# A nanobody interface on the helical face of RteC

One asparagine stands out at this site on RteC, a protein from Prevotellaceae. It sits beside a patch of nonpolar side chains and, in the starting model, forms hydrogen bonds with a run of consecutive residues in the third binding loop (CDR3) of a nanobody. All structures and outcomes here are computed, so binding is predicted from a modelled interface and has not been measured.

Target sequence, which may be one domain of the protein: MSNKRDLKRTINYICSDLFAECIAASLYSGEPDQENVKALLASILNIHTNYICRISHPEPGVEKKLYFKNLIKNFNKDVSEVIDQINAMQ

Starting nanobody: QVQLQESGGGLVQAGGSLRLSCAASGRTFGLYVMGWFRQAPGKEREFVAAIILVDGNTKYVDSVKGRFTISRDNSKNTVYLEMNSLKPEDTAVYYCGAIRSIDIDEEELRSYAYWGQGTQVTVSS

A model of the two together, with the target as the first chain:
């Protein structure tokens, strides 16, 4: 990962992609649980906000390389869970 | 539900060039890292190159740096491996892989990727 600006750009893109795909999946599925769809959309927005904040305001006292390595791993995990939930609608 | 189709393999003389393609189809949503592994007879599958589809960042195994170039065409869900200055040691079946991730980790790609069927590259001396 090259720098904070590139990482933010990637996170913005992926979260936008997740949001659009969640809406598309809910429209395709016939009888989606509307509360589950709303909760998943809210989760995507929370993921976006939280990770942008963590990039902008790294935790003091943690070595920067390790901090961003762990941040990326946690983001991948959160994204993977959202993808699994979107796929389960279909 | 993900299908990866490799193409572009073949027989080529040492010093020659080939371009491999890998087209992804099916449920490709969330596959943000794609790459290439290769397997010579009697050996384990070896990492060659990978690319992050979102930002274009790449990683190569040292033995191919300067000779191979990975690139992407997101509009076609396709990645390419341009192989120049080919050596007999590059002879292998080349497999395309794709994984749900935003960073290139060879171990994750090896363990959790969707894989294509492979395309044979043979480099004669």
């Amino acid at each position: 990962m090259s720098n904070k600006r590139d990482l933010k750009r990637t996170i913005n893109y992926i979260c936008s992609d997740l949001f659009a795909e969640c809406i598309a999946a809910s429209l395709y599925s016939g009888e989606p649980d509307q509360e589950n769809v709303k909760a998943l959309l809210a989760s995507i927005l929370n993921i976006h906000t939280n990770y942008i904040c963590r990039i902008s305001h790294p935790e003091p006292g943690v070595e920067k390389k390790l901090y961003f390595k762990n941040l990326i791993k946690n983001f991948n995990k959160d994204v993977s869970e959202v993808i699994d939930q979107i796929n389960a609608m279909q | 539900q993900v299908q990866l189709q490799e193409s572009g393999g073949g027989l080529v003389q040492a010093g020659g060039s080939l371009r491999l393609s890998c087209a992804a189809s099916g449920r490709t949503f969330g596959l943000y890292v794609m790459g290439w592994f290769r397997q010579a007879p009697g050996k384990e599958r070896e990492f060659v190159a990978a690319i992050i589809l979102v930002d274009g960042n790449t990683k190569y195994v040292d033995s191919v740096k300067g000779r191979f170039t990975i690139s992407r065409d997101n509009s076609k869900n396709t990645v390419y491996l341009e192989m120049n200055s080919l050596k007999p040691e590059d002879t292998a079946v080349y497999y395309c892989g794709a994984i749900r991730s935003i960073d290139i980790d060879e171990e994750e790609l090896r363990s959790y990727a969707y894989w294509g069927q492979g395309t044979q590259v043979t480099v004669s001396s």

Residues are numbered sequentially along each chain, without an antibody numbering scheme. The asparagine is target N76, and its partners are binder S101, the backbone of I102, and D103. Nearby, the target presents nonpolar I14, L18, I72, F75 and I83 among charged residues such as D17, E21 and D84. Each candidate carries one substitution and is compared with the parent sequence, meaning the best design up to that point.

## The helical face and its rim

The CDR3 substitution R100→H leaves the predicted binding essentially unchanged. In the parent, the arginine lies against target I83 and forms a salt bridge with target D84. Histidine keeps the I83 contact but is shorter and mostly uncharged, and the salt bridge disappears. That ion pair therefore seems dispensable in this setting. The parent sequence is retained.

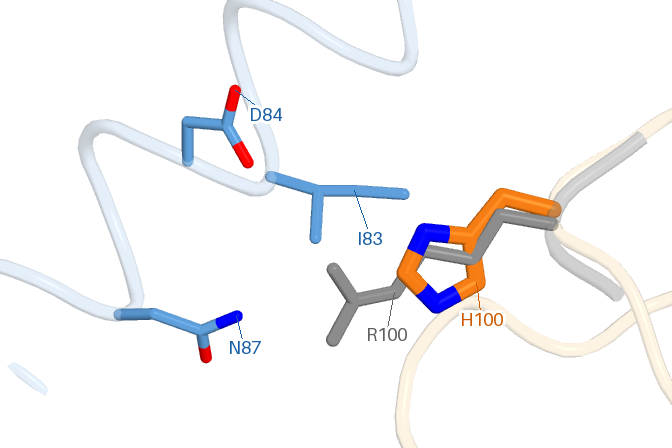
R100→H near target I83, D84 and N87, with the old side chain in gray, the new one in orange and target residues in blue. Here and below, any dashes link polar atoms that lie close in one sampled model; some don't hold up in repeat predictions, and the text doesn't count them.

In CDR1, F29→H is disfavored by the calculation. The phenylalanine rests on target L18 and I83 and also touches D17 and E21, whereas the histidine candidate cannot be placed reliably on the target. Histidine preserves a flat ring but adds polar nitrogens, which probably suit the hydrocarbon surface of L18 and I83 poorly.

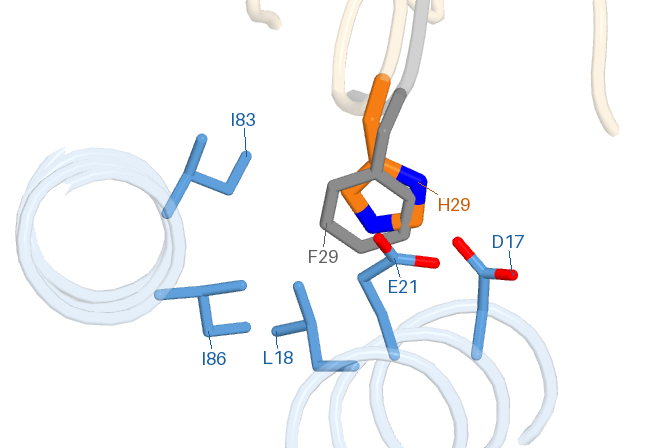
F29→H with target D17, L18, E21, I83 and I86.

With I102→Q in CDR3, the modelled interaction gets weaker. The isoleucine nestles against target I14, I72 and F75 while its backbone hydrogen-bonds to N76. No dependable binding geometry emerges with glutamine. A likely cost is the partial burial of an amide among side chains that cannot satisfy its hydrogen bonds.

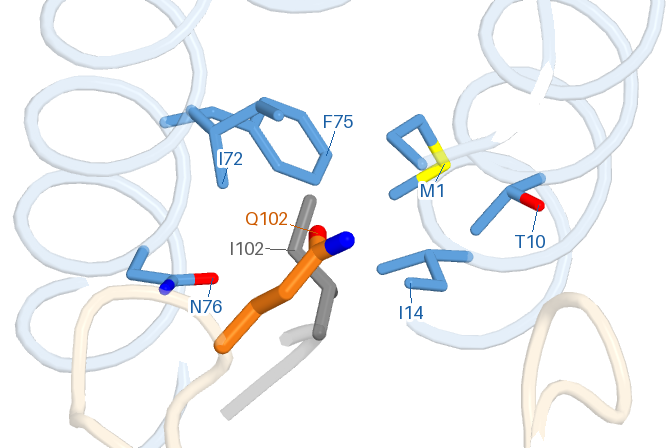
I102→Q, overlaid on the parent's pose, with target residues including I14, I72, F75 and N76.

The predicted effect of N57→H, in CDR2, is neutral. The asparagine only grazes target S2, near the start of the chain. Histidine forms a hydrogen bond to S2 and lies against both S2 and D6. These added contacts bring no evident benefit, perhaps because water competes well for polar groups at the rim, and the substitution is not kept.

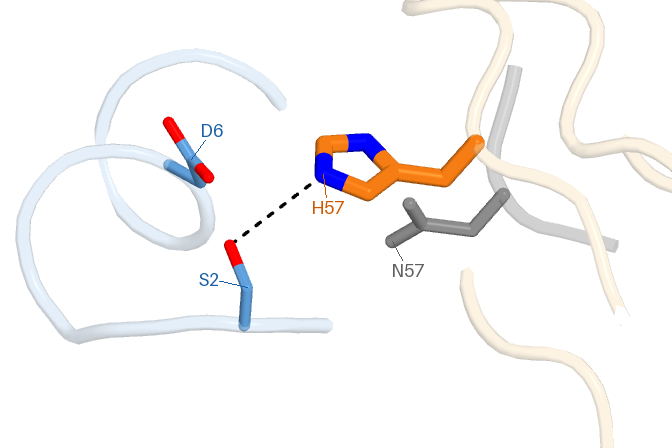
N57→H beside target S2 and D6.

The candidate with F29→G is expected to be a weaker binder than the parent. Glycine removes the entire side chain that covered target L18 and I83, and the position of the nanobody becomes uncertain. Lost nonpolar packing is a plausible cause, possibly compounded by the freedom glycine gives the CDR1 backbone.

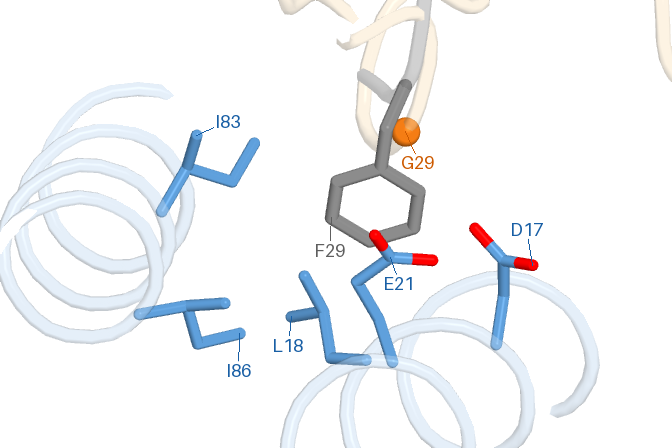
F29→G with target D17, L18, E21, I83 and I86.

F29→I is neither favored nor disfavored. Isoleucine gives up the contact with target D17 but still reaches L18, E21 and I83. Together with the histidine and glycine results, this suggests that binder position 29 needs nonpolar bulk and that an aromatic ring is only one way to supply it. The parent keeps F29.

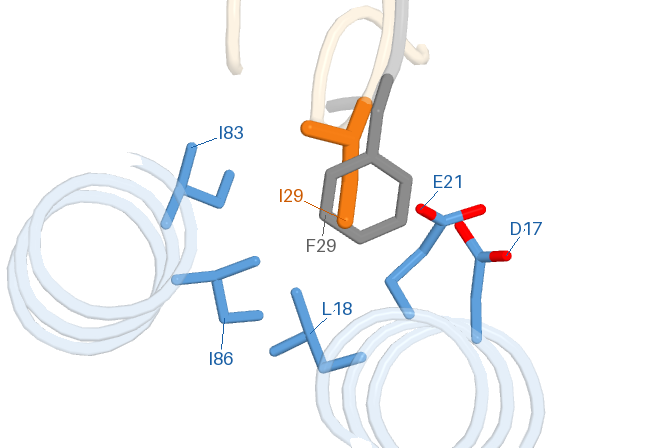
F29→I with target D17, L18, E21, I83 and I86.

After N57→E, the modelled interaction is about as strong as before. The faint contact of asparagine with target S2 gives way to a glutamate with no persistent partner on the target. With an amide, an imidazole and a carboxylate all faring alike, this binder position appears to contribute little, and N57 stays.

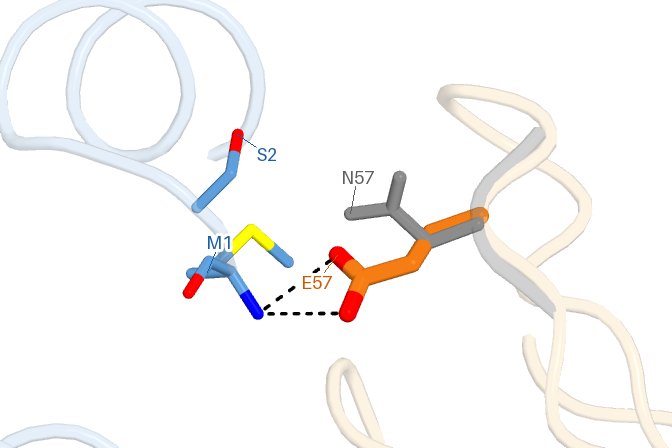
N57→E near target M1 and S2.

The calculation is largely indifferent to I102→M. Methionine retains the packing on target I72 and F75 and the backbone hydrogen bond to N76. It loses I14 but picks up L7, T10 and further contact with N76. Its flexible, nonpolar chain seems to find an alternative fit of similar quality, so the parent is not replaced.

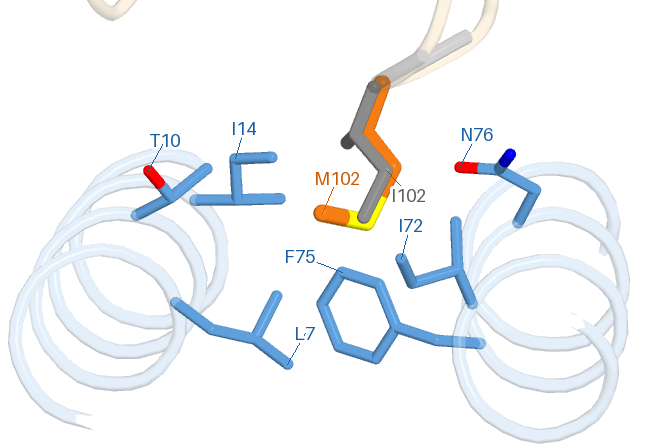
I102→M among target L7, T10, I14, I72, F75 and N76.

R27→G in CDR1 makes no appreciable difference to the prediction. The arginine hydrogen-bonds to target N87 and Q90, at the C-terminal end of the chain, and glycine has no lasting contact with the target. Exposed bonds from a long, mobile side chain often yield little net energy, which may be the case here. R27 remains in the parent.

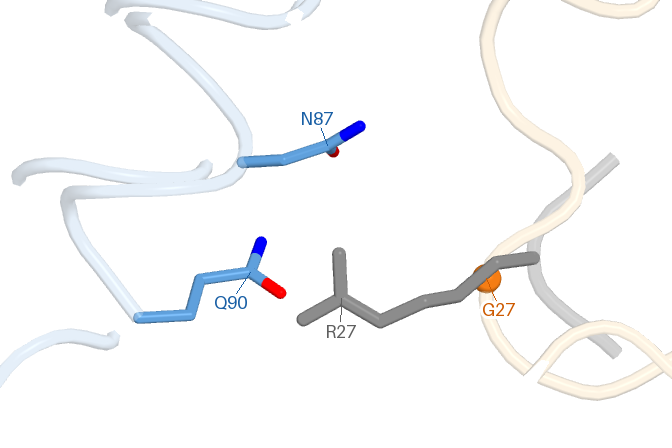
R27→G near target N87 and Q90.

Y32→H, also in CDR1, is computed to be unfavorable. Tyrosine serves two purposes, lying against target I14 and hydrogen-bonding to target D17. With histidine, the model finds no convincing arrangement of the complex. The smaller, more polar ring presumably cannot both cover the isoleucine and reach the aspartate, although this candidate does not show which role matters more.

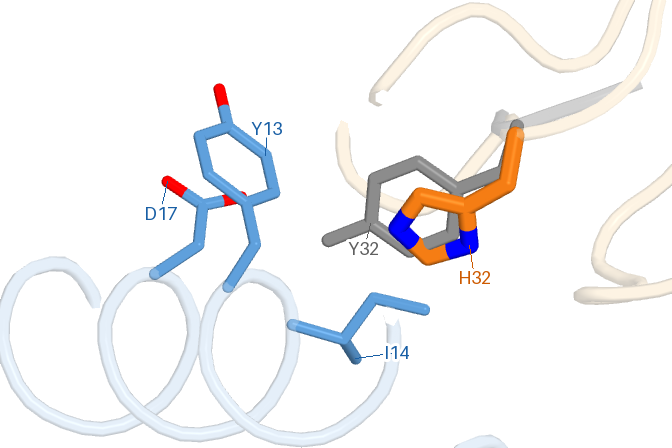
Y32→H with target Y13, I14 and D17.

## CDR3 and the surface from I72 to D84

For I102→L, the predicted effect is negative. The parent's packing on target I14, I72 and F75 is replaced by an uncertain pose, even though leucine matches isoleucine in size and is similarly hydrophobic. Shape is the likely distinction. Leucine branches one carbon farther from the backbone, and may be unable to adapt to the recess as unbranched methionine does.

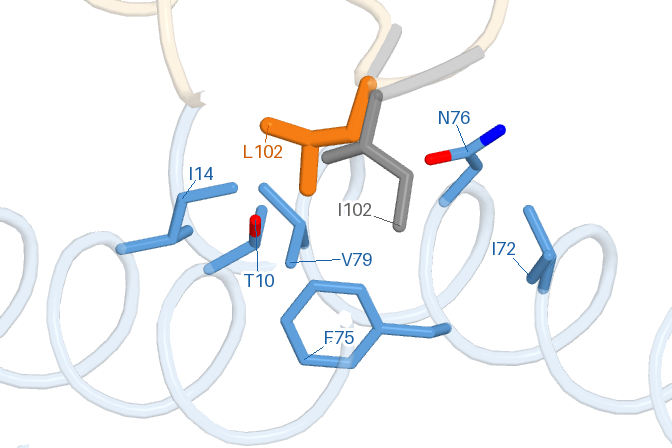
I102→L, overlaid on the parent's pose, with target T10, I14, I72, F75, N76 and V79.

I102→R is strongly disfavored. A long, positively charged side chain takes the place of the isoleucine that faced target I14, I72 and F75, and no reliable complex results. Those residues offer no countercharge, so arginine probably combines a poor steric fit with a heavy cost for shedding its water.

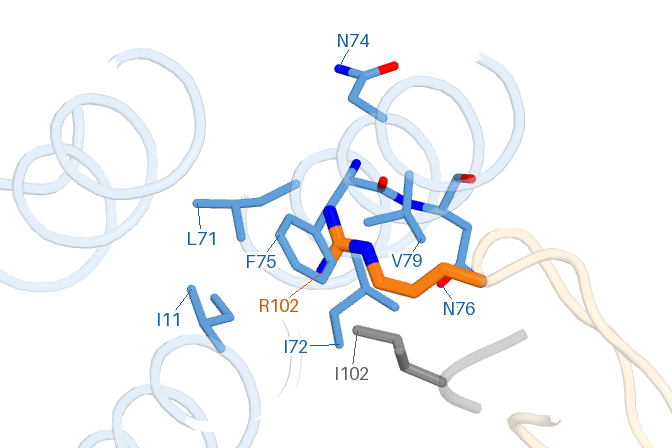
I102→R, overlaid on the parent's pose, with target residues including I11, I72, F75, N76 and V79.

The I102→V candidate is expected to bind about as well as the parent. Valine, which keeps the branch next to the backbone but is one carbon smaller, still touches target I14 and F75 and preserves the backbone hydrogen bond to N76. Contact with I72 is lost, while binder F29 gains contact with target I86. These changes may offset each other, and the parent keeps I102.

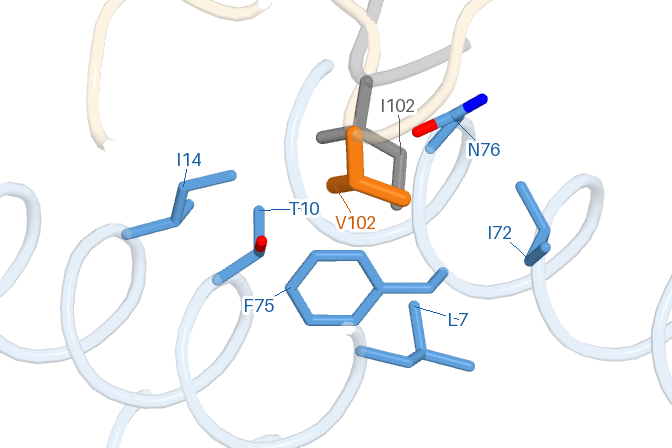
I102→V among target L7, T10, I14, I72, F75 and N76.

With S101→L, the modelled interaction becomes much weaker. The serine hydrogen-bonds to target N76, and the leucine candidate has no well-defined pose. Leucine both removes a hydroxyl and adds considerable bulk close to the target helix. Either change could be responsible, and this substitution does not separate them.

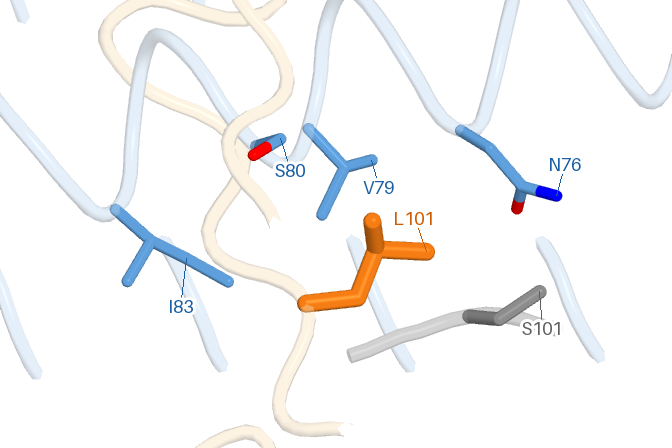
S101→L, overlaid on the parent's pose, with target N76, V79, S80 and I83.

The calculation disfavors R100→Y. The arginine's packing on target I83 and salt bridge to D84 give way to a complex that cannot be modelled with confidence. Loss of the salt bridge is an unlikely explanation by itself, since histidine also loses it without penalty. The larger, rigid tyrosine ring may simply be harder to accommodate. The starting design is still the parent sequence.

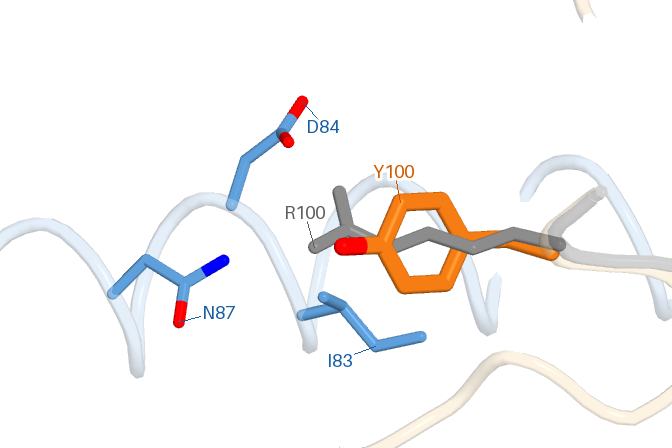
R100→Y near target I83, D84 and N87.

## CDR2 and the nonpolar recess

G56→P in CDR2 is computed to be favorable, and this candidate becomes the parent sequence. Neither glycine nor proline holds a steady contact with the target, so the effect appears indirect. The neighboring binder D55 gains a salt bridge to target R9, F29 gains packing on target I86, and Y32 gains packing on target D17. Meanwhile, binder R27 loses its hydrogen bond to Q90, F29 leaves D17, and V54 leaves T10.

Proline restricts the backbone and may hold CDR2 in a shape that presents D55 to R9. Because contacts shift in CDR1 as well, the gain cannot be assigned to that salt bridge alone.

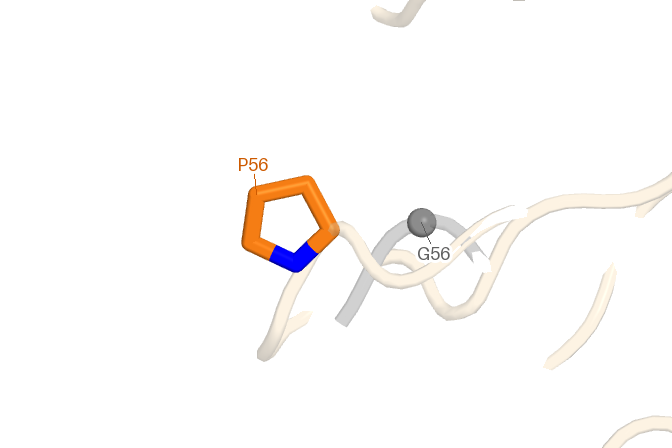
G56→P, with no target residue close enough to be drawn.

On the parent containing P56, I102→V is strongly favored by the calculation and is carried forward. In this parent, the isoleucine lies against target I14, I72, F75 and N76, with a backbone hydrogen bond to N76. Valine keeps the packing on I14, F75 and N76 and adds V79, while losing I72 and the hydrogen bond.

The same substitution is neutral when position 56 is glycine, so its predicted value depends on the background. The smaller side chain may let the nanobody settle into a fit that the altered CDR2 makes available, but the local contacts do not account for the size of the gain.

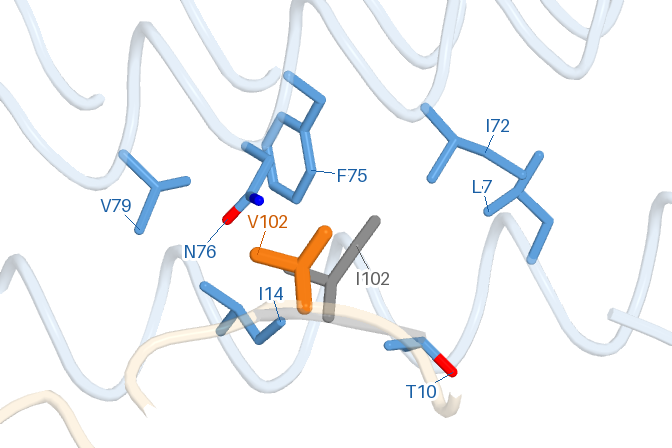
I102→V in the P56 background, among target residues including I14, I72, F75, N76 and V79.

## The complete interface

The best design overall carries G56→P and I102→V. It is expected to be a much stronger binder than the starting nanobody, although confidence in its modelled interface is only moderate.

Final nanobody: QVQLQESGGGLVQAGGSLRLSCAASGRTFGLYVMGWFRQAPGKEREFVAAIILVDPNTKYVDSVKGRFTISRDNSKNTVYLEMNSLKPEDTAVYYCGAIRSVDIDEEELRSYAYWGQGTQVTVSS

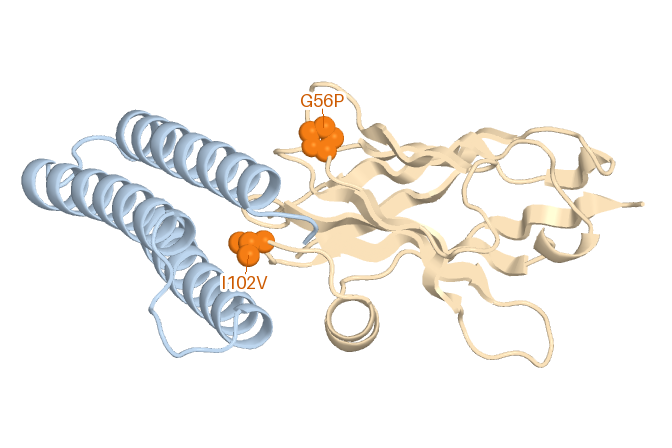
The final complex, with the target in pale blue, the binder in pale orange and the substituted side chains, P56 and V102, as orange spheres.

In this model, CDR2 lies along the target helix running from R9 to D17. Binder I52 touches T10, V54 covers Y13, I14 and D17, and D55 pairs with R9 while hydrogen-bonding to T10. These three binder positions were never varied, so their roles rest on the structure alone. In CDR3, binder R100 hydrogen-bonds to target S80 in addition to its contacts with I83 and D84, and D103 lies against I72. The starting hydrogen bonds to N76 are no longer seen, which cautions against treating them as essential.

For this target, the predictions favor an interface carried by well-fitted nonpolar side chains. Binder position 102 calls for a compact hydrophobic residue against target I14, F75 and V79, with valine preferred when proline occupies position 56. Position 29 calls for nonpolar bulk, such as phenylalanine or isoleucine, over target L18 and I83. Tyrosine at 32 suits the adjacent I14 and D17, serine is preferred to leucine at 101, and arginine or histidine is accepted at 100.

The predictions argue against polar or charged residues and leucine at 102, histidine or glycine at 29, histidine at 32, and the bulk of tyrosine at 100 or leucine at 101. The rim contacts at binder positions 27 and 57 appear to matter little. Greater predicted gains come from pairing a constrained CDR2 backbone with a small nonpolar side chain in the recess beside target F75.